A helical minibinder against bacterial iron uptake protein A2

An arginine stands out on the surface of bacterial iron uptake protein A2, its long, charged side chain set beside a glycine and near two phenylalanines. A three-helix minibinder of 92 residues is modelled against this patch and the target's nonpolar N-terminal stretch.

Target: MANRIARALRLIPVAALGLVGFASAQQRVVNVLCSPDLAWCEALGPAFKQATGIDLRFVRLSSGEGLARLRAEASRPQFDVWFGGTGDPHLIAFNEGLTEFYKPKAWNDIREDLRKAVGETYIPLYTGAIGFVVNPQVLQRRNLPEPKRWTDLADPRYKGLIAMPDPNTSGTGYTILATLVQIYGEDQAFSLLAKIHRNIAQYTRSGSAPGQLAGRGDVAIAIQFAHDGVKFAMEGFPLKIYFPLEGVGYEIGGLSLIKGAPNREAAIRFIEWALTPEAQAIAAKAGSLQIQSNKKTPVPPNSPKLASITLIKYDFAKYGSTDVRNRIVGRWTKDIFPQPR

Starting binder: NEPLEEIKEIIEEIKKFLKERQNELEEDGGEDEELYFEVLKLRFEIFYLKEEFLQLEFEFEMGFNNNEEFQEKFQKFFEKLEKFVEKLEERF

Predicted complex (target, then binder):
Amino acid sequence: MANRIARALRLIPVAALGLVGFASAQQRVVNVLCSPDLAWCEALGPAFKQATGIDLRFVRLSSGEGLARLRAEASRPQFDVWFGGTGDPHLIAFNEGLTEFYKPKAWNDIREDLRKAVGETYIPLYTGAIGFVVNPQVLQRRNLPEPKRWTDLADPRYKGLIAMPDPNTSGTGYTILATLVQIYGEDQAFSLLAKIHRNIAQYTRSGSAPGQLAGRGDVAIAIQFAHDGVKFAMEGFPLKIYFPLEGVGYEIGGLSLIKGAPNREAAIRFIEWALTPEAQAIAAKAGSLQIQSNKKTPVPPNSPKLASITLIKYDFAKYGSTDVRNRIVGRWTKDIFPQPR
Amino acid sequence: NEPLEEIKEIIEEIKKFLKERQNELEEDGGEDEELYFEVLKLRFEIFYLKEEFLQLEFEFEMGFNNNEEFQEKFQKFFEKLEKFVEKLEERF
Repeated sequence: MANRIARALRLIPVAALGLVGFASAQQRVVNVLCSPDLAWCEALGPAFKQATGIDLRFVRLSSGEGLARLRAEASRPQFDVWFGGTGDPHLIAFNEGLTEFYKPKAWNDIREDLRKAVGETYIPLYTGAIGFVVNPQVLQRRNLPEPKRWTDLADPRYKGLIAMPDPNTSGTGYTILATLVQIYGEDQAFSLLAKIHRNIAQYTRSGSAPGQLAGRGDVAIAIQFAHDGVKFAMEGFPLKIYFPLEGVGYEIGGLSLIKGAPNREAAIRFIEWALTPEAQAIAAKAGSLQIQSNKKTPVPPNSPKLASITLIKYDFAKYGSTDVRNRIVGRWTKDIFPQPR
Repeated sequence: NEPLEEIKEIIEEIKKFLKERQNELEEDGGEDEELYFEVLKLRFEIFYLKEEFLQLEFEFEMGFNNNEEFQEKFQKFFEKLEKFVEKLEERF
């Protein structure tokens, strides 16, 4: 098999590809800061072009990296729209005047609980819950139990077997910290985080990278949004999804109009299109199983079933504020991250 | 474009081959642990090679790059795929 594949690859005339190209005409464009998975980001452009004739260009950045980029470019914005990512950085960007609220025509079709949670700040795009993405092959070979609770992750037998996103670069990482603070209170949450820290193999830049590490066997347990782990399980990686019994936080994915957008008219057309059920269905086709914000969009059958999960009453207004985020992430950076692992 | 379609087919053959190796190793009760996790790592490698290819194909179809820029990006990708296939050939 491998030898046949190697022979087939050697026969491909790479030079022939160099003669095929497009003469790029001057076209209307929208520049998108895109924070969800790459496959979803890549699928937007062809569909938007077909619907509107407008070219879509994107840069993929995590929510935390996206916020940092918007701050750095505030005097001369390069992006028109921020698509996806955890809502806390979107709320911060709005409060800092980096983005502005635009009320879409589909506003009343957005799920009411999501609208009420964020108010007129950013536009809710999707929702999904935190979970454990677990590789049972790694655990079984080490004779370790599968975790059921947040407190199980403190067991020193998991040393070097846990990954989670870095709260400084990832909104998923911050959502995990804020979840634990809301379950236990800040002091007890940070006591638990210190114990979990001793078991962390890697803090990742992106929110879905821990599940990749678990899927290839570098760690046993990834803490992240569950829907990204389901994607890897559907690709046939040896992964199971667990929801901690103490409860889990959830995200509201953001959609924001950049203040000073260079292509404002195209940005508004993109926002209006992105909230249609047809456009939101692209997520599932690209393997992203978040529940979409427009209540007319069909829920994928493989999505995590939120009704079977103990969701905490997440205070998005409080934990989305700049002051609270800076204090919690700052405390983690000072008191947890430097400790030995 | 026929060369692009051939590359897609090769990538899918590699993905199928590695998935079958994973299944066989799981059925053997994980006796060769080192090979099992090596197969999983190879599966992630080809998964992301496919994503890189799809991005290049998209950029080509939409005209985001000039011919010279596309050729450089594609050549780098093709070298990665060749090295990956050489690794498979040595292992299997």

Every structure and outcome here comes from structure prediction, and nothing has been measured. Each variant is made from the running best, initially the starting binder, and compared with it.

Changing Gln22 to Leu together with Val85 to Ser sends computed binding sharply down. In the binder's first helix, Gln22 hydrogen-bonds to the backbone of target Gly236, while Val85, in the third, rests against target Ile5, Ala6 and Leu9. Leucine cannot make that bond, and serine offers little nonpolar surface. The variant has no reliable placement, and either mutation could be responsible.

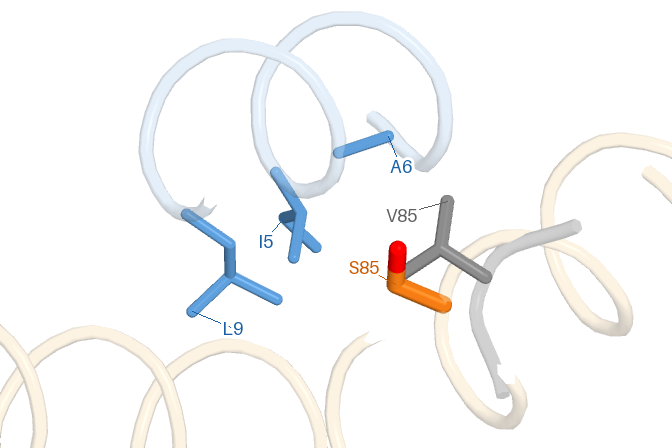
Val85 to Ser beside target Ile5, Ala6 and Leu9, with the old side chain gray, the new one orange and target residues blue. Throughout, dashed lines are the polar contacts of just the one model drawn; the text goes by what most predictions agree on, which may be fewer bonds.

With Gln22 to Glu and Tyr36 to Phe, computed binding goes far down. Glutamate cannot donate a hydrogen bond to the target backbone as glutamine can. Phenylalanine removes the hydroxyl from a second-helix ring that lies against target Gln137. The model finds no convincing arrangement, and the two effects cannot be separated.

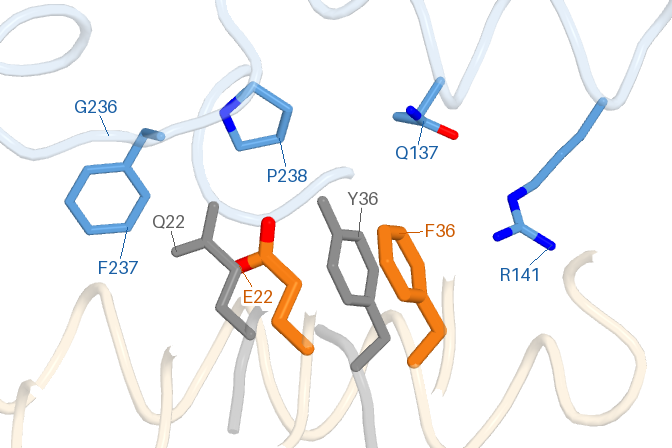
Tyr36 to Phe and Gln22 to Glu, with target Gln137, Arg141 and Gly236.

Tyr36 to Thr, on its own, brings computed binding steeply down. The binder's placement becomes uncertain. A short, branched side chain probably cannot reach target Gln137 as the ring does, even though it keeps a hydroxyl.

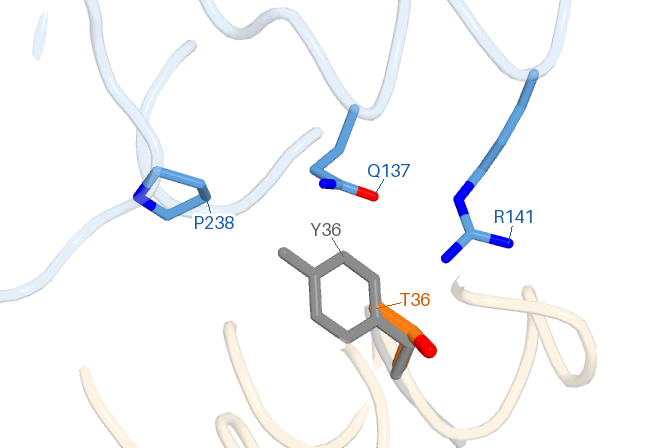
Tyr36 to Thr, laid onto the earlier design's pose, near target Gln137, Arg141 and Pro238.

Leu4 to Phe leaves computed binding about level. Early in the first helix, either side chain meets target Leu17, so the larger ring apparently adds little. A new contact between binder Glu13 and target Ile5 brings no evident benefit, and Leu4 stays.

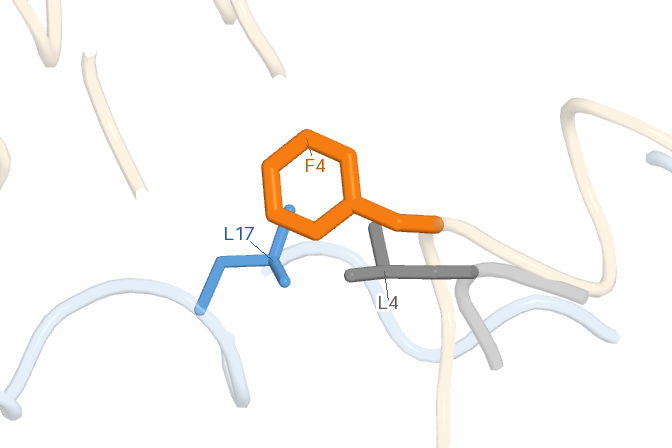
Leu4 to Phe next to target Leu17.

When Phe44 is changed to Met, computed binding goes up. From the middle of the second helix, both side chains touch target Gln212, Gly215, Arg216, Phe232 and Phe237. Since the partners are unchanged, the likely explanation is fit: flexible methionine may settle among them more easily than a rigid ring. Binder Phe37 also gains contact with target Gln137. This variant becomes the running best.

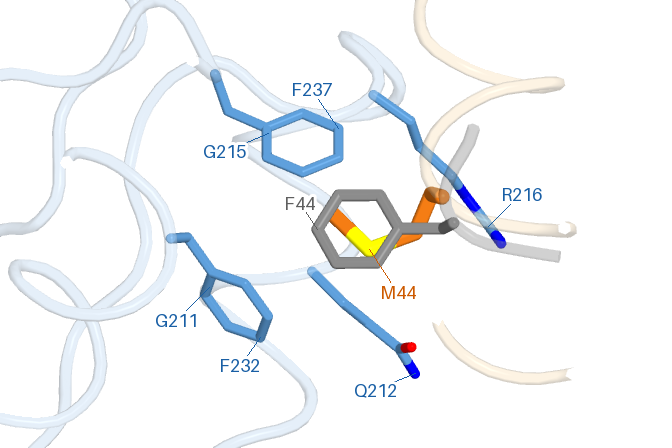
Phe44 to Met among target Gln212, Gly215, Arg216, Phe232 and Phe237.

Lys41 to Ile makes little difference to computed binding. The second-helix lysine lies along target Arg216 and forms a salt bridge with target Asp218. Isoleucine keeps the first contact and gives up the second, suggesting that the charge pair contributes little. The mutation is not kept.

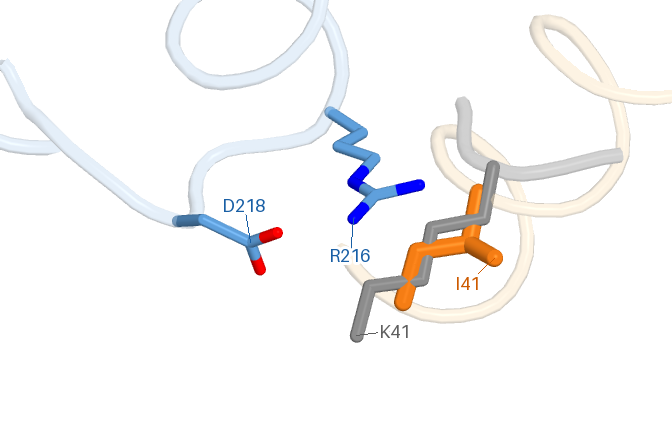
Lys41 to Ile beside target Arg216 and Asp218.

Met44 to Tyr drives computed binding far down. The tyrosine forms hydrogen bonds to target Gln212 and Arg216 but loses methionine's contact with Gly215, and binder Phe37 leaves target Gln137. Phenylalanine is tolerated here, so the hydroxyl is the likely problem, adding length and polarity in a confined space. New hydrogen bonds need not repay a poorer fit.

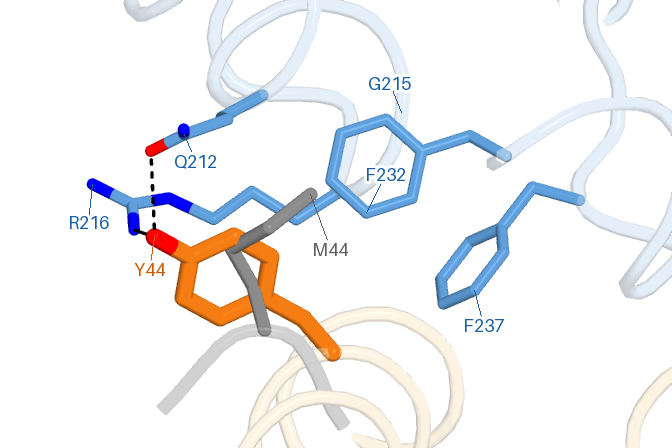
Met44 to Tyr among target Gln212, Gly215, Arg216, Phe232 and Phe237.

Pairing Gln55 to Tyr with Phe60 to Lys moves computed binding up. Both sit late in the second helix. Gln55 only grazes target Leu38 and Glu42, whereas the longer tyrosine hydrogen-bonds to the backbone of target Arg60. In the running best, binder Phe60 just brushes target Leu17, and the lysine is similarly loose near Leu17, Val20 and Phe22. The new bond is a plausible cause, but neither mutation is tested alone. Both are carried forward, although binder Phe37 loses touch with target Gln137.

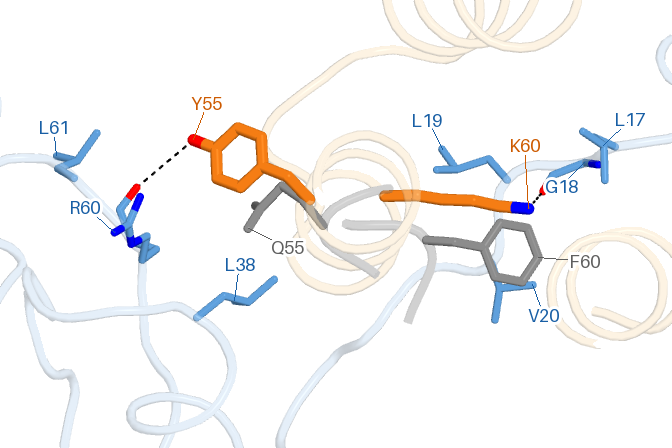
Gln55 to Tyr and Phe60 to Lys, with target Leu17, Val20, Leu38 and Arg60.

For Leu40 to Tyr, computed binding goes down by a wide margin. Leu40, a helical turn from Met44, fits against target Arg216 and Pro238. With tyrosine there is no dependable model of the complex, perhaps because the space cannot hold a long ring with a polar tip.

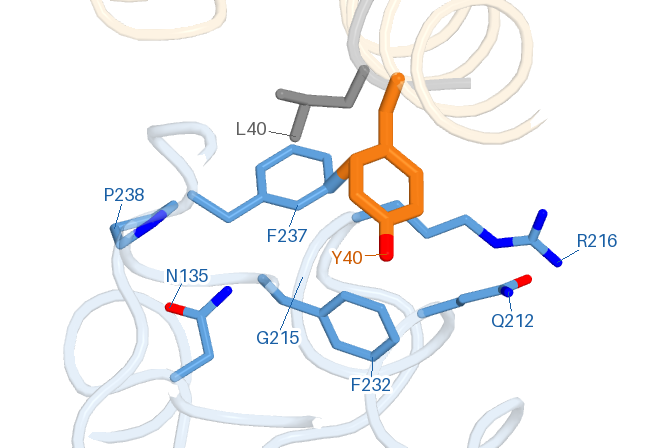
Leu40 to Tyr near target Arg216, Phe237 and Pro238.

Glu51 to Ala pulls computed binding a long way down. This second-helix glutamate only skims target Leu38, and alanine makes no lasting contact. Yet the binder shifts, and its first helix loses the contacts of Pro3, Glu6 and Ile10 with target Leu17, Ile12 and Leu9, respectively. The glutamate's own contact does not explain so large an effect.

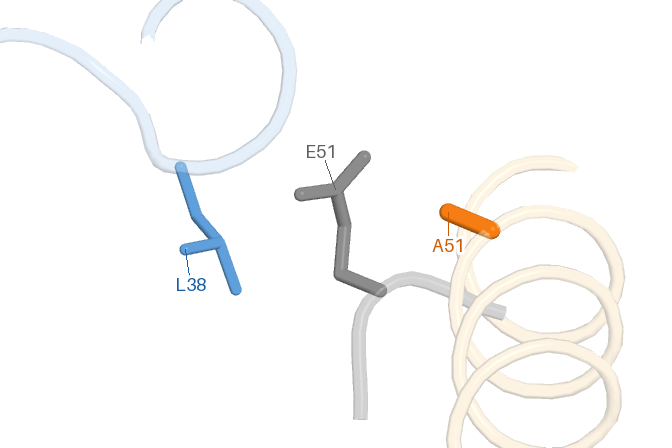
Glu51 to Ala near target Leu38.

Computed binding holds steady with Asn1 to Trp. At the binder's free end, asparagine lightly touches target Val20, and tryptophan finds no consistent partner. Binder Ile10 also parts from target Ile12. A large ring seems to offer nothing without a surface to settle on, and Asn1 remains.

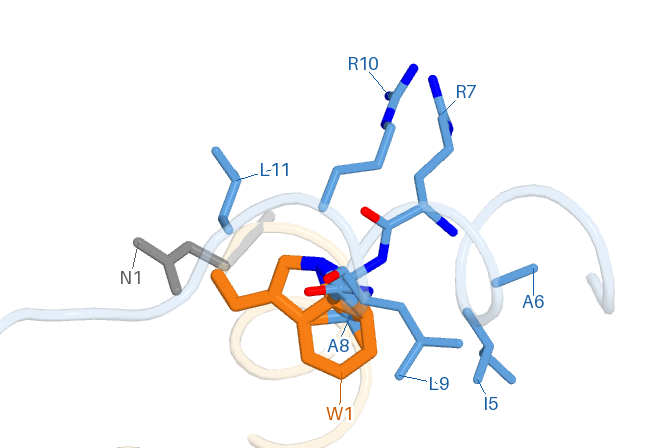
Asn1 to Trp, with the old binder laid onto the new pose, showing target Ile5 through Leu11.

Changing the binder's Phe58 to Tyr sends computed binding up. This second-helix ring lies against a target strand residue that happens also to be Phe58. Tyrosine preserves that contact and adds a hydrogen bond to the same residue's backbone. The hydroxyl probably helps because it finds a partner at no cost in packing. The variant becomes the running best.

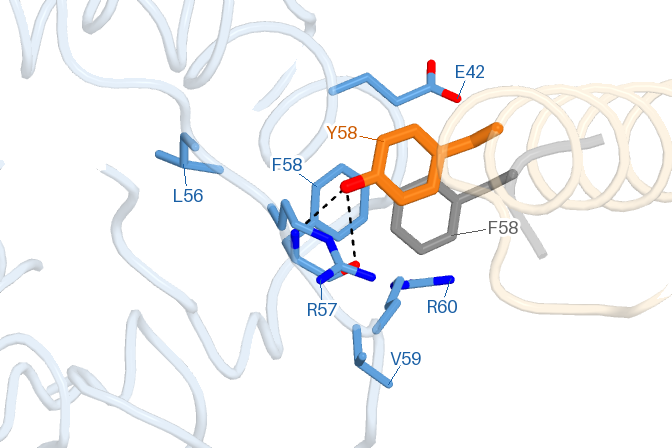
Binder Phe58 to Tyr beside target Arg57, Phe58 and Val59.

Ile7 to Val combined with Lys41 to Arg leaves computed binding essentially unchanged. In the first helix, the smaller valine still reaches target Ile12. Arginine stays against target Arg216 but lacks the salt bridge to Asp218, again suggesting that this bridge is dispensable. Neither mutation is retained.

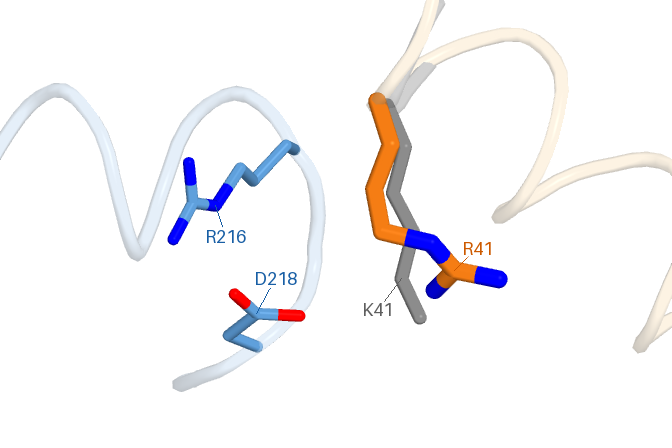
Lys41 to Arg beside target Arg216 and Asp218.

After Glu6 to Gln, computed binding is much the same. Both side chains lean from the first helix onto target Ile12, a contact that needs no charge. Elsewhere, binder Lys60 gains a hydrogen bond to the backbone of target Leu17, while binder Glu89 loses its salt bridge with target Arg10. Glu6 is kept.

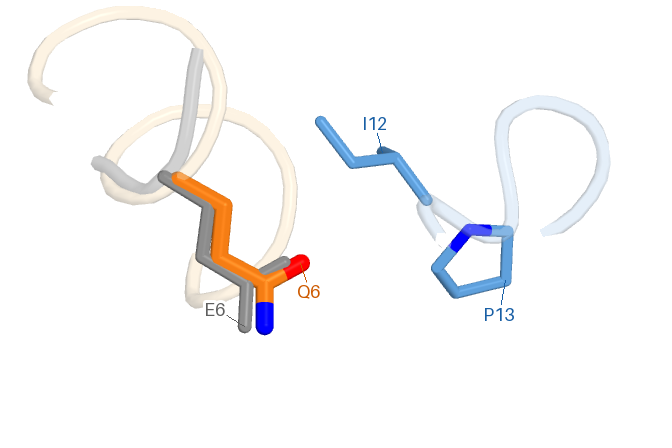
Glu6 to Gln near target Ile12 and Pro13.

Phe17 to Met with Glu89 to Arg produces no clear change in computed binding. Phe17, in the first helix, touches target Met1, and Glu89, in the third, pairs with target Arg10. Neither replacement holds a stable contact, and binder Gln71 loses a hydrogen bond to the backbone of target Gly18. These interactions appear to carry little weight, and the running best stands.

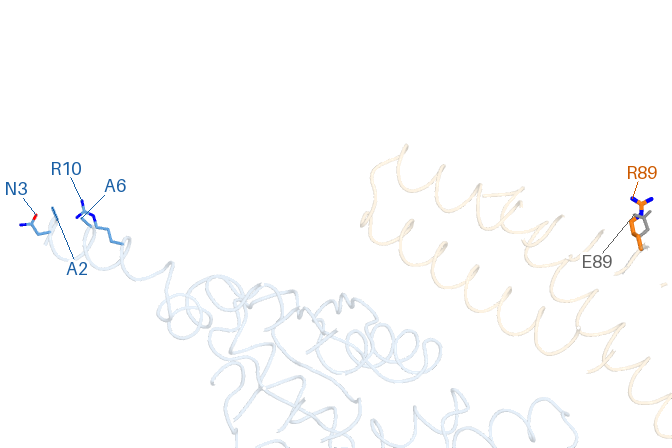
Glu89 to Arg near target Ala6 and Arg10.

The best design overall carries Phe44 to Met, Gln55 to Tyr, Phe58 to Tyr and Phe60 to Lys. Its computed binding is far above that of the start, and its interface is predicted with confidence.

Final binder: NEPLEEIKEIIEEIKKFLKERQNELEEDGGEDEELYFEVLKLRMEIFYLKEEFLYLEYEKEMGFNNNEEFQEKFQKFFEKLEKFVEKLEERF

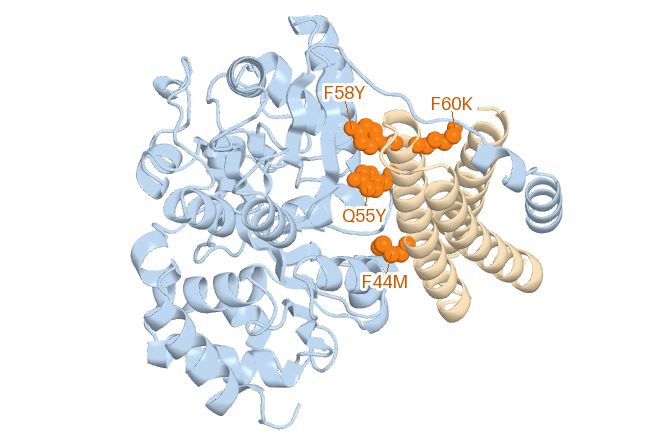
The whole final complex, with the target pale blue, the binder pale orange and side chains that differ from the start as orange spheres.

The predictions favor an interface carried by the binder's second helix. Around target Arg216 and Phe237, they prefer nonpolar side chains of moderate size, leucine at binder position 40 and methionine at 44, and disfavor tyrosine at either. Tyrosine does suit position 58, where it reaches the backbone of a target strand, and possibly 55, tested only alongside Lys60. They also favor keeping Tyr36 rather than shortening it, and keeping Glu51 despite its slight contact. Gln22 and Val85 are prudent to preserve as a hydrogen-bond donor and a nonpolar contact, though neither is changed alone. Extra bulk at the binder's N-terminus brings no predicted gain, and the salt bridges from positions 41 and 89 appear optional.